# Designing a minibinder against a B30.2/SPRY domain-containing protein

The target is a B30.2/SPRY domain-containing protein from Archelosauria.

Target sequence: HDTSVILDPVTAHPDLILSEDQTCVTKGDTTQNVPDNPERFDSSVCVLGSEGFTSGIHYWEMEVGNGGDWWAVGVARESIKRKGWLNFSPVEKIWAVECDWGKYQALDSSVIHLPLNERLGKIGVSLDFKERHVAFYDIDNMVPIYTFKEVSFSDEKIFPFFCIWRTPGKYIKLCDREKS

Starting binder sequence: MTIEEFLALFREAVKKVTSHRALRQLIAAFYEAFGGDPEFRQEFERTVSEVEDEFYERRKAAQ

Predicted structure:
């Protein structure tokens, strides 16, 4: 019953290009001519999913193998700072895993090194409001990567969160799947 | 402190960081310090673009 996650162009940093079906994000060669509306990230090169969640369990997958030198994916509270640069951490209302030049890290209260032996191709994200977990999975190897616990959702909508940095032609792509 | 002095401190600090996380933290900290001056913000944003390019090239050369 889970619907596929798609990207919200209203929130996308001006340097991002979203595919027509809103499932793929890349950093373009040029800054896009888009409004500086309140919802749009103006400094951190990020974008949110179109649907925010308030309850239940939600799961989505994405291809990150072509994400380039730096990317981050996870979830964010609706009230995340849109203007100015973020410090990607739970204090900033973000729960994310990043790739930094081949090193994988969970961006918890402190940075947690994730000792993965292989480059991630597909990553899964699970958002569980009852257990207050945000969990990440290596889909190719069918193993868990990391689980944020005791997450403070604060009765806000929680959105899928994506950042990709610098490398033209690199992308993150949401996978098409049926949700149960 | 002048805009020029502030930006010089920022550029020197950027030369010392070695991870994308450290760079993000540094940018955010300096951004919060400038006090909202529109001219300063414009100069800072241009400087951020320049230092991000330099950081990327430094990381690329180290590979």
């Amino acid at each position: 019953h889970d619907t596929s996650v798609i990207l919200d162009p209203v929130t996308a940093h001006p340097d991002l290009i979203l595919s027509e079906d809103q499932t793929c994000v890349t950093k373009g060669d040029t800054t896009q001519n888009v409004p500086d509306n309140p919802e749009r990230f103006d400094s951190s090169v990020c974008v949110l999913g179109s649907e925010g969640f308030t309850s239940g369990i939600h799961y989505w997958e994405m291809e990150v193998g072509n994400g380039g030198d730096w990317w981050a994916v996870g979830v964010a509270r609706e009230s995340i700072k849109r203007k100015g640069w973020l410090n990607f951490s739970p204090v900033e209302k973000i729960w994310a895993v990043e790739c930094d030049w081949g090193k994988y890290q969970a961006l918890d209260s402190s940075v947690i090194h994730l000792p993965l032996n292989e480059r991630l191709g597909k990553i899964g994200v699970s958002l569980d409001f009852k257990e207050r977990h945000v969990a990440f999975y290596d889909i190719d190897n069918m193993v868990p990567i990391y689980t944020f616990k005791e997450v403070s959702f604060s009765d806000e909508k929680i959105f899928p969160f994506f950042c990709i940095w610098r490398t033209p032609g690199k992308y993150i792509k949401l996978c098409d799947r049926e949700k149960s | 402190m002048t805009i020029e002095e502030f930006l010089a401190l920022f550029r020197e600090a950027v030369k010392k960081v070695t991870s994308h996380r450290a760079l993000r933290q540094l940018i955010a900290a300096f951004y919060e310090a400038f006090g909202g001056d529109p001219e300063f913000r414009q100069e800072f944003e241009r400087t951020v673009s320049e230092v991000e390019d330099e950081f990327y090239e430094r990381r690329k050369a180290a590979q």

Every structure and outcome here comes from computational prediction, not from laboratory measurement.

1. Q: What does Arg59Leu, in the binder's third helix, do to the starting design?

A: It is expected to reduce affinity. Arg59 forms a salt bridge with target Asp100 and rests against target Trp101. Leucine keeps the tryptophan contact but has no charge to offer the aspartate, which probably explains the loss. The starting design remains the incumbent, the best so far.

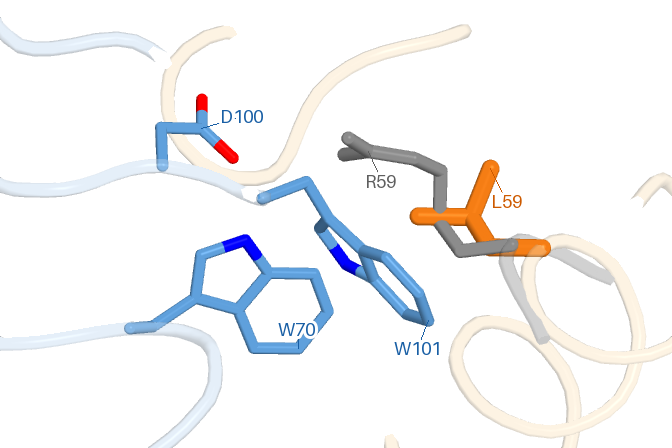
Arg59Leu near target Trp70, Asp100 and Trp101, with the old side chain in gray, the new one in orange and target residues in blue. These views use one predicted model apiece and draw its polar contacts as dashes; the description keeps to bonds found in a majority of the models.

2. Q: How does Arg21Tyr+Glu32Lys, in the second helix, compare with the incumbent?

A: The pair is predicted to be tolerated, without gain, and is not kept. Tyr21 retains arginine's contact with target Val111 and also reaches Leu107, while Lys32 gives up glutamate's salt bridge to target Lys81. Extra hydrophobic contact may offset the lost bridge, or neither may matter much.

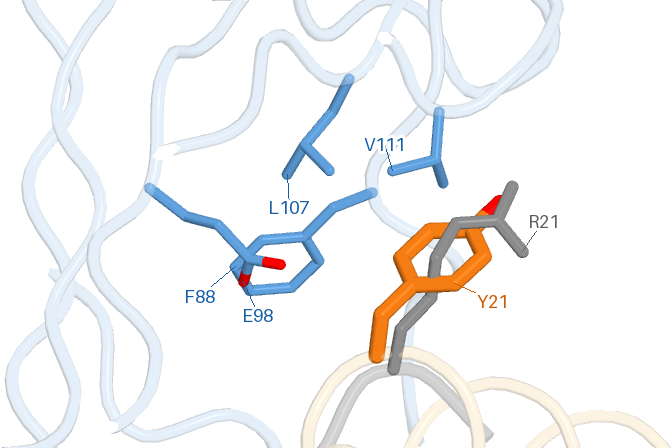
Arg21Tyr beside target Phe88, Glu98, Leu107 and Val111.

3. Q: What follows from Tyr31Ile+Asp53Gly, in the second and third helices?

A: This mutant is expected to be a far weaker binder and is discarded. Tyr31 normally lies against target Gly84 and Trp85, and Asp53 pairs with target Arg166. The mutant cannot be placed reliably on the target, so its contacts are unknown. Losing the ring, losing the charge or loosening a helix with glycine could each contribute.

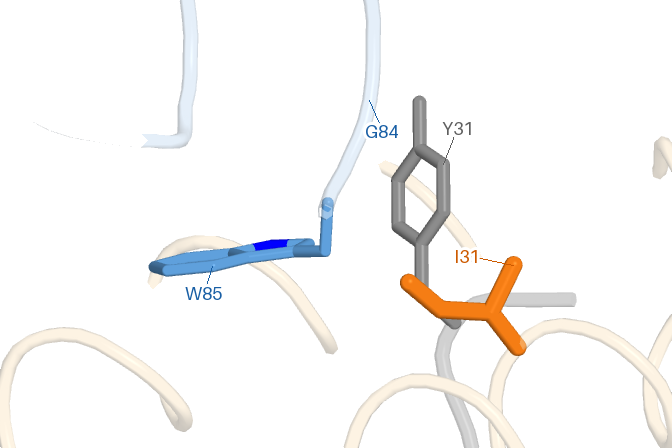
Tyr31Ile at target Gly84 and Trp85.

4. Q: How does an aromatic swap, Arg59Phe, fare?

A: It underperforms in silico, so Arg59 stays. Like leucine, phenylalanine meets target Trp101 but cannot form the salt bridge to Asp100. Together, these mutants suggest that hydrophobic contact does not replace a positive charge here.

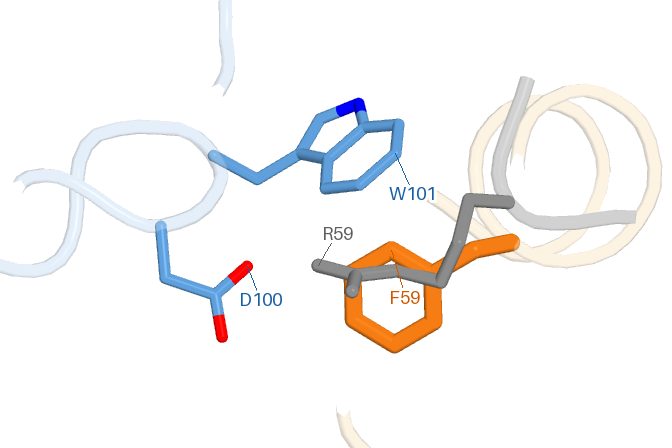
Arg59Phe next to target Asp100 and Trp101.

5. Q: What is the effect of Arg24Asn in the second helix?

A: Predicted affinity is about unchanged, and the incumbent stands. Arg24 lies against target Trp70 and Phe88 and forms a salt bridge with Glu98. The shorter, neutral asparagine only grazes target Leu86, Asn87 and Phe88. The contacts do not explain why giving up so much costs so little.

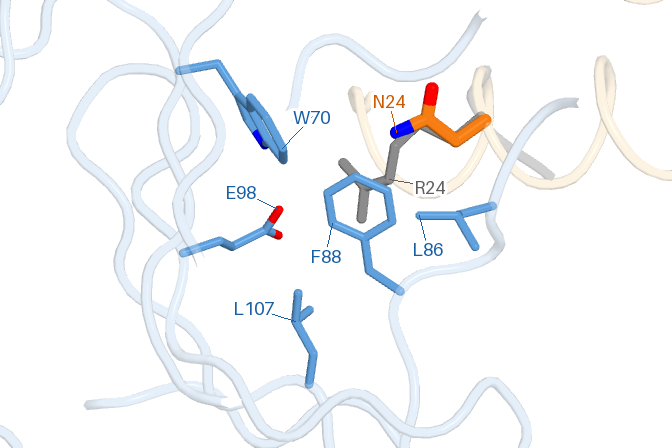
Arg24Asn among target Trp70, Leu86, Phe88, Glu98 and Leu107.

6. Q: How does Arg21Val+Ser49Phe, spanning the second and third helices, perform?

A: It outperforms the incumbent in silico and takes its place. Val21 touches target Val111 as arginine did, and a small nonpolar side chain plausibly suits that neighbor. Neither serine nor phenylalanine at 49 holds a consistent target contact in this comparison. The contacts leave the gain unexplained, and neither swap can be credited alone.

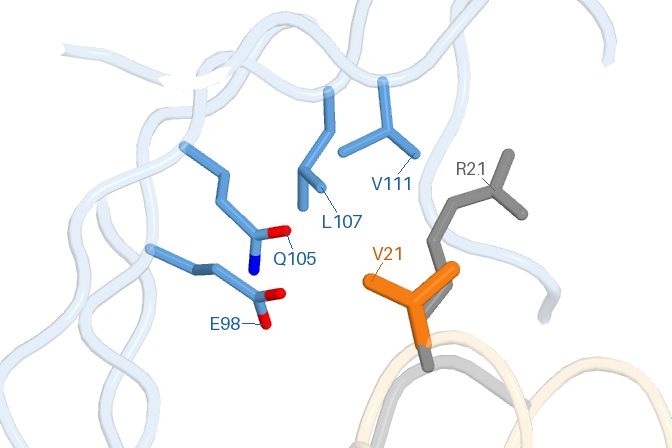
Arg21Val near target Glu98, Gln105, Leu107 and Val111.

7. Q: What happens with Glu52Lys, a charge reversal in the third helix?

A: It is predicted to destabilize the complex severely, and Glu52 stays. Both side chains lie against target Trp165, so no lost contact accounts for the drop. One possibility is that a positive charge is unwelcome near the adjacent target Arg166.

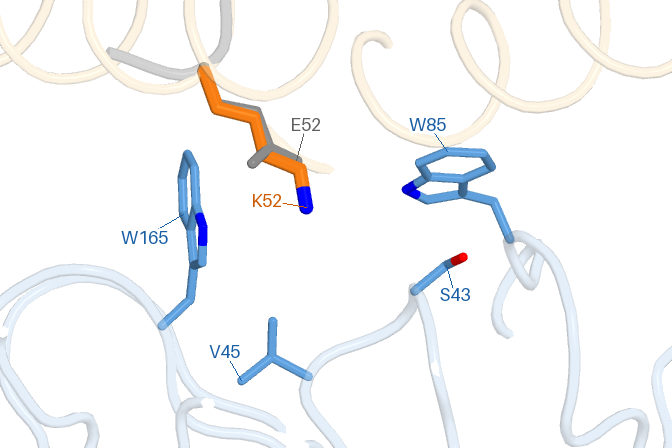
Glu52Lys with target Ser43, Val45, Trp85 and Trp165.

8. Q: What does Ala28Val do in the second helix?

A: The swap is expected to enhance affinity and joins the incumbent. Alanine only brushes target Trp85 and Asn87, whereas valine sits against Trp85, Leu86 and Asn87. Binder Arg24 also gains contact with target Asn87. The two added methyl groups probably fill spare room along this loop.

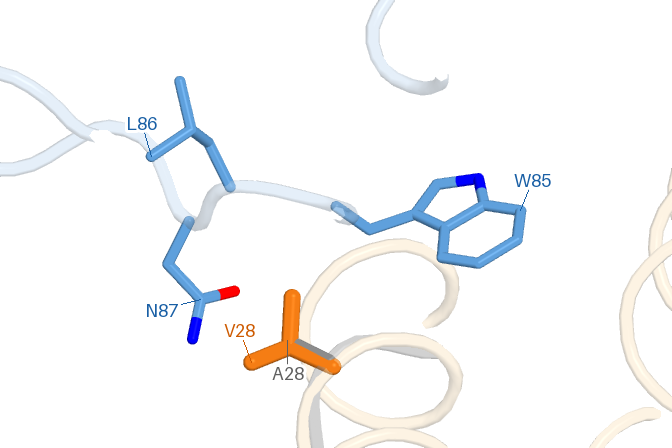
Ala28Val facing target Trp85, Leu86 and Asn87.

9. Q: How does Glu45Asn, in the third helix, compare?

A: It is predicted to be tolerated but no better, so it is not carried forward. Glutamate rests against target Trp85, and asparagine keeps that contact while adding a hydrogen bond to it. Either polar side chain seems acceptable at this stage.

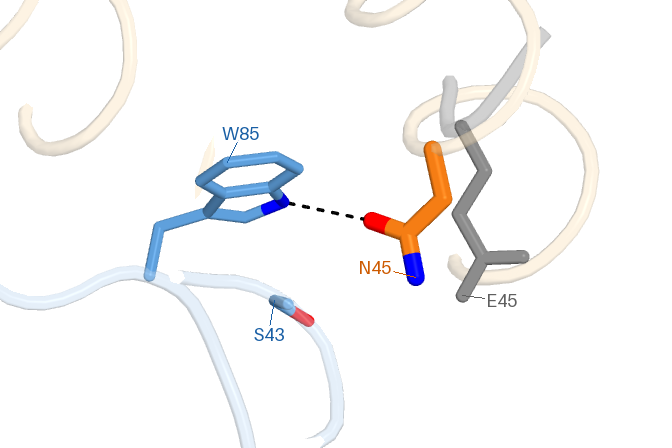
Glu45Asn beside target Ser43 and Trp85.

10. Q: What about Val14Ala+Ser19Thr+Glu45Asn?

A: The mutant performs about like the incumbent in silico and is set aside. Binder position 14, in the first helix, has no lasting target contact with either residue. At loop position 19, threonine skims target Asp100 just as serine does. Asn45 again hydrogen-bonds to target Trp85 without evident benefit.

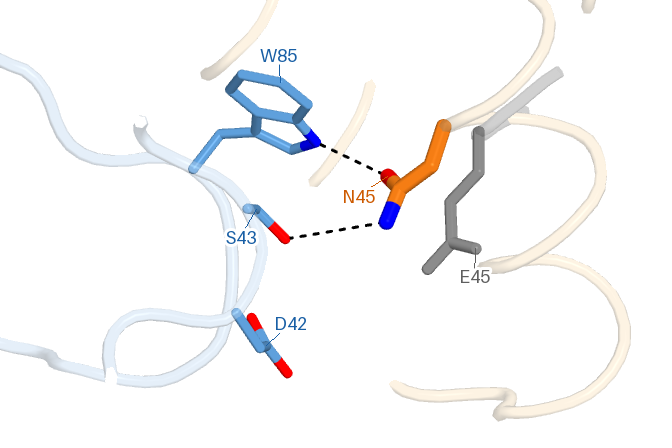
Glu45Asn with target Asp42, Ser43 and Trp85.

11. Q: What comes of Val48Ala+Glu52Leu+Arg59Lys, all in the third helix?

A: This mutant is expected to be a stronger binder and becomes the incumbent. Ala48 still touches target Trp85, and Leu52 contacts both Trp85 and Trp165, where glutamate met only Trp165. Lys59 preserves the salt bridge to target Asp100 and the contact with Trp101.

Elsewhere, binder Glu45 gains hydrogen bonds to target Ser43 and Trp85, and binder Phe49 reaches target His13. Binder His20 loses contact with target Trp165, as does binder Phe44 with target Trp85. Leucine plausibly suits the two tryptophans better than a carboxylate does, perhaps helped by the room alanine leaves, but no swap is tested separately.

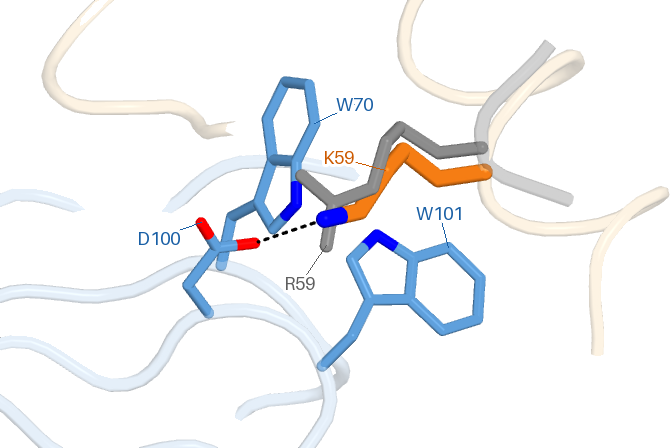
Arg59Lys near target Trp70, Asp100 and Trp101.

12. Q: How does Glu45Lys+Leu52Phe fare?

A: It is predicted to be highly damaging and is dropped. Lys45 abandons glutamate's hydrogen bonds to target Ser43 and Trp85, along with its packing on Trp85, and bonds to the backbone of target Asp42 instead. Phe52 touches the same tryptophans as leucine.

Binder Arg41 loses its salt bridge to target Asp42, while binder Arg24 and Phe49 lose contact with target Asn87 and Val45, respectively. The disrupted polar network is a likely cause, though crowding by Phe52 cannot be excluded.

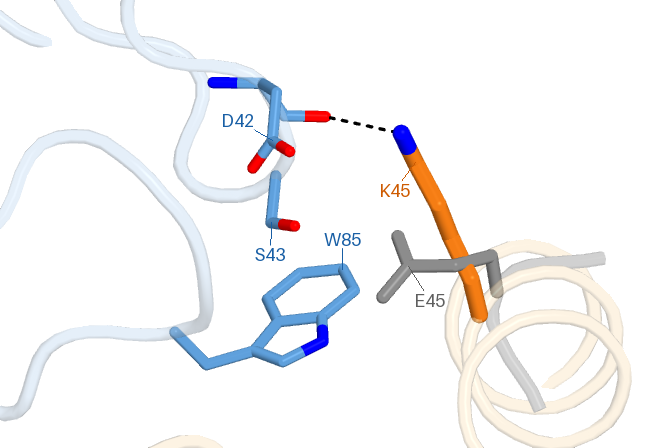
Glu45Lys at target Asp42, Ser43 and Trp85.

13. Q: What does Ile27Leu change in the second helix?

A: It is expected to leave affinity about the same, and Ile27 stays. Both isomers lie against target Trp85, suggesting that hydrophobic bulk matters more than branching here. Binder Arg24 loses its contact with target Asn87 at no apparent cost.

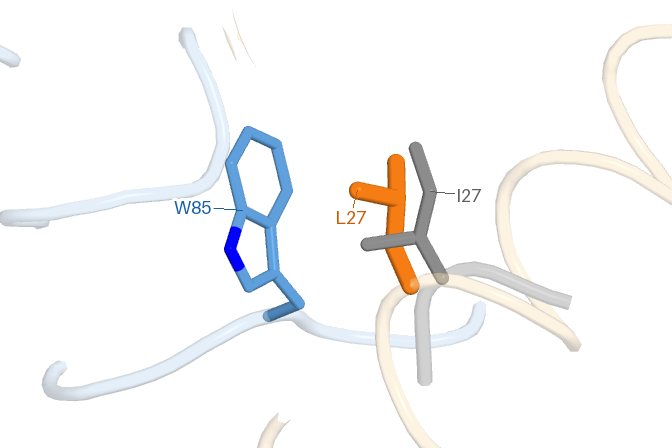
Ile27Leu against target Trp85.

14. Q: What is the result of Glu45Lys+Phe49Trp?

A: The pair is expected to reduce affinity sharply, and the incumbent holds. Lys45 forms a salt bridge with target Asp42 and still touches Trp85, but the hydrogen bonds to Ser43 and Trp85 disappear. Phe49 by now contacts target His13, Val45, Trp85 and Trp165, of which the bulkier tryptophan keeps only His13 and Trp165.

As in mutant 12, binder Arg41 parts from target Asp42, and binder Arg24 from target Asn87. Lysine may be competing with Arg41 for the aspartate. That makes Glu45Lys the common suspect, although it is never tested alone.

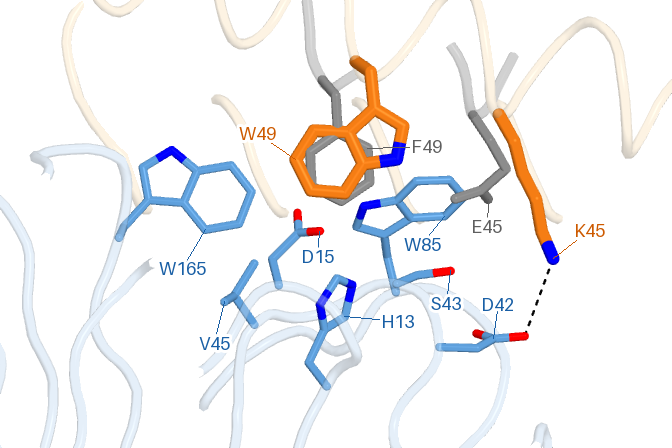
Phe49Trp+Glu45Lys among target His13, Asp15, Asp42, Ser43, Val45, Trp85 and Trp165.

15. Q: How does Arg24Met+Leu52Val+Asp53Ser compare?

A: It underperforms badly in silico and is rejected. No trustworthy binding arrangement emerges, so only the old contacts offer clues. The swaps remove the charges that pair with target Glu98 and Arg166 and shorten the side chain touching target Trp85 and Trp165. Since Arg24Asn is tolerated earlier and mutant 3 also replaces Asp53, suspicion falls on Asp53Ser, but the cause is not isolated.

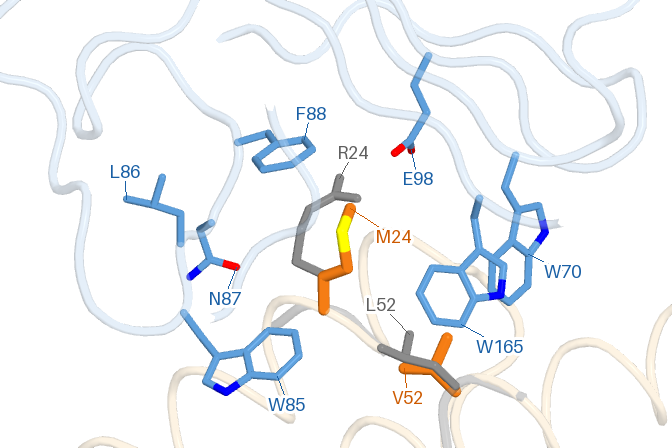
Arg24Met+Leu52Val, laid onto the incumbent's pose, near target Trp70, Trp85, Phe88, Glu98 and Trp165.

The best design overall is mutant 11, which carries Arg21Val+Ala28Val+Val48Ala+Ser49Phe+Glu52Leu+Arg59Lys. It is expected to be a far stronger binder than the starting design, and its interface is predicted with confidence.

Final binder sequence: MTIEEFLALFREAVKKVTSHVALRQLIVAFYEAFGGDPEFRQEFERTAFEVLDEFYERKKAAQ

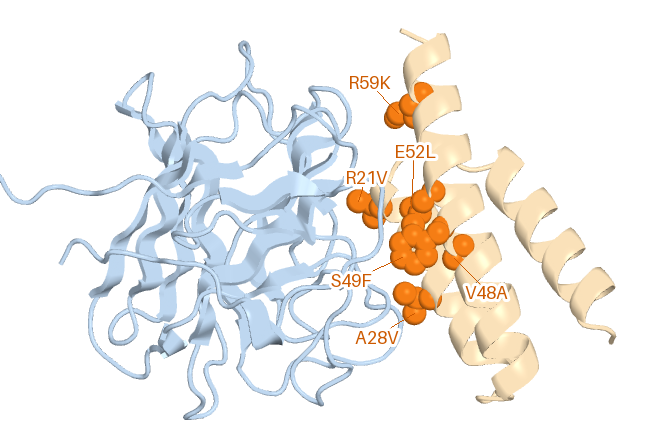
The whole final complex, with the target in pale blue, the binder in pale orange and side chains that differ from the start as orange spheres.

The predictions favor a binder whose second and third helices surround target Trp85 and Trp165 with hydrophobic side chains. On the binder, that means isoleucine or leucine at 27, valine rather than alanine at 28, and Tyr31, together with Ala48, Phe49 and Leu52, which are supported only in combination. Binder His20 against target Trp70 and Asp100, and binder Tyr56 against target Asp69, Trp101 and Arg166, also line the interface but are untested.

Around this core, the predictions favor a positive residue at binder position 59 for target Asp100, and glutamate at 45 (or asparagine, on an earlier incumbent) near target Ser43 and Trp85. Keeping Asp53 opposite target Arg166 looks prudent, while binder positions 21 and 24 appear more permissive. The clearest swaps to avoid are lysine at 52 and leucine or phenylalanine at 59. Lysine at 45, larger rings at 49 or 52, and loss of Tyr31 or Asp53 are also suspect, though each is seen only alongside other swaps.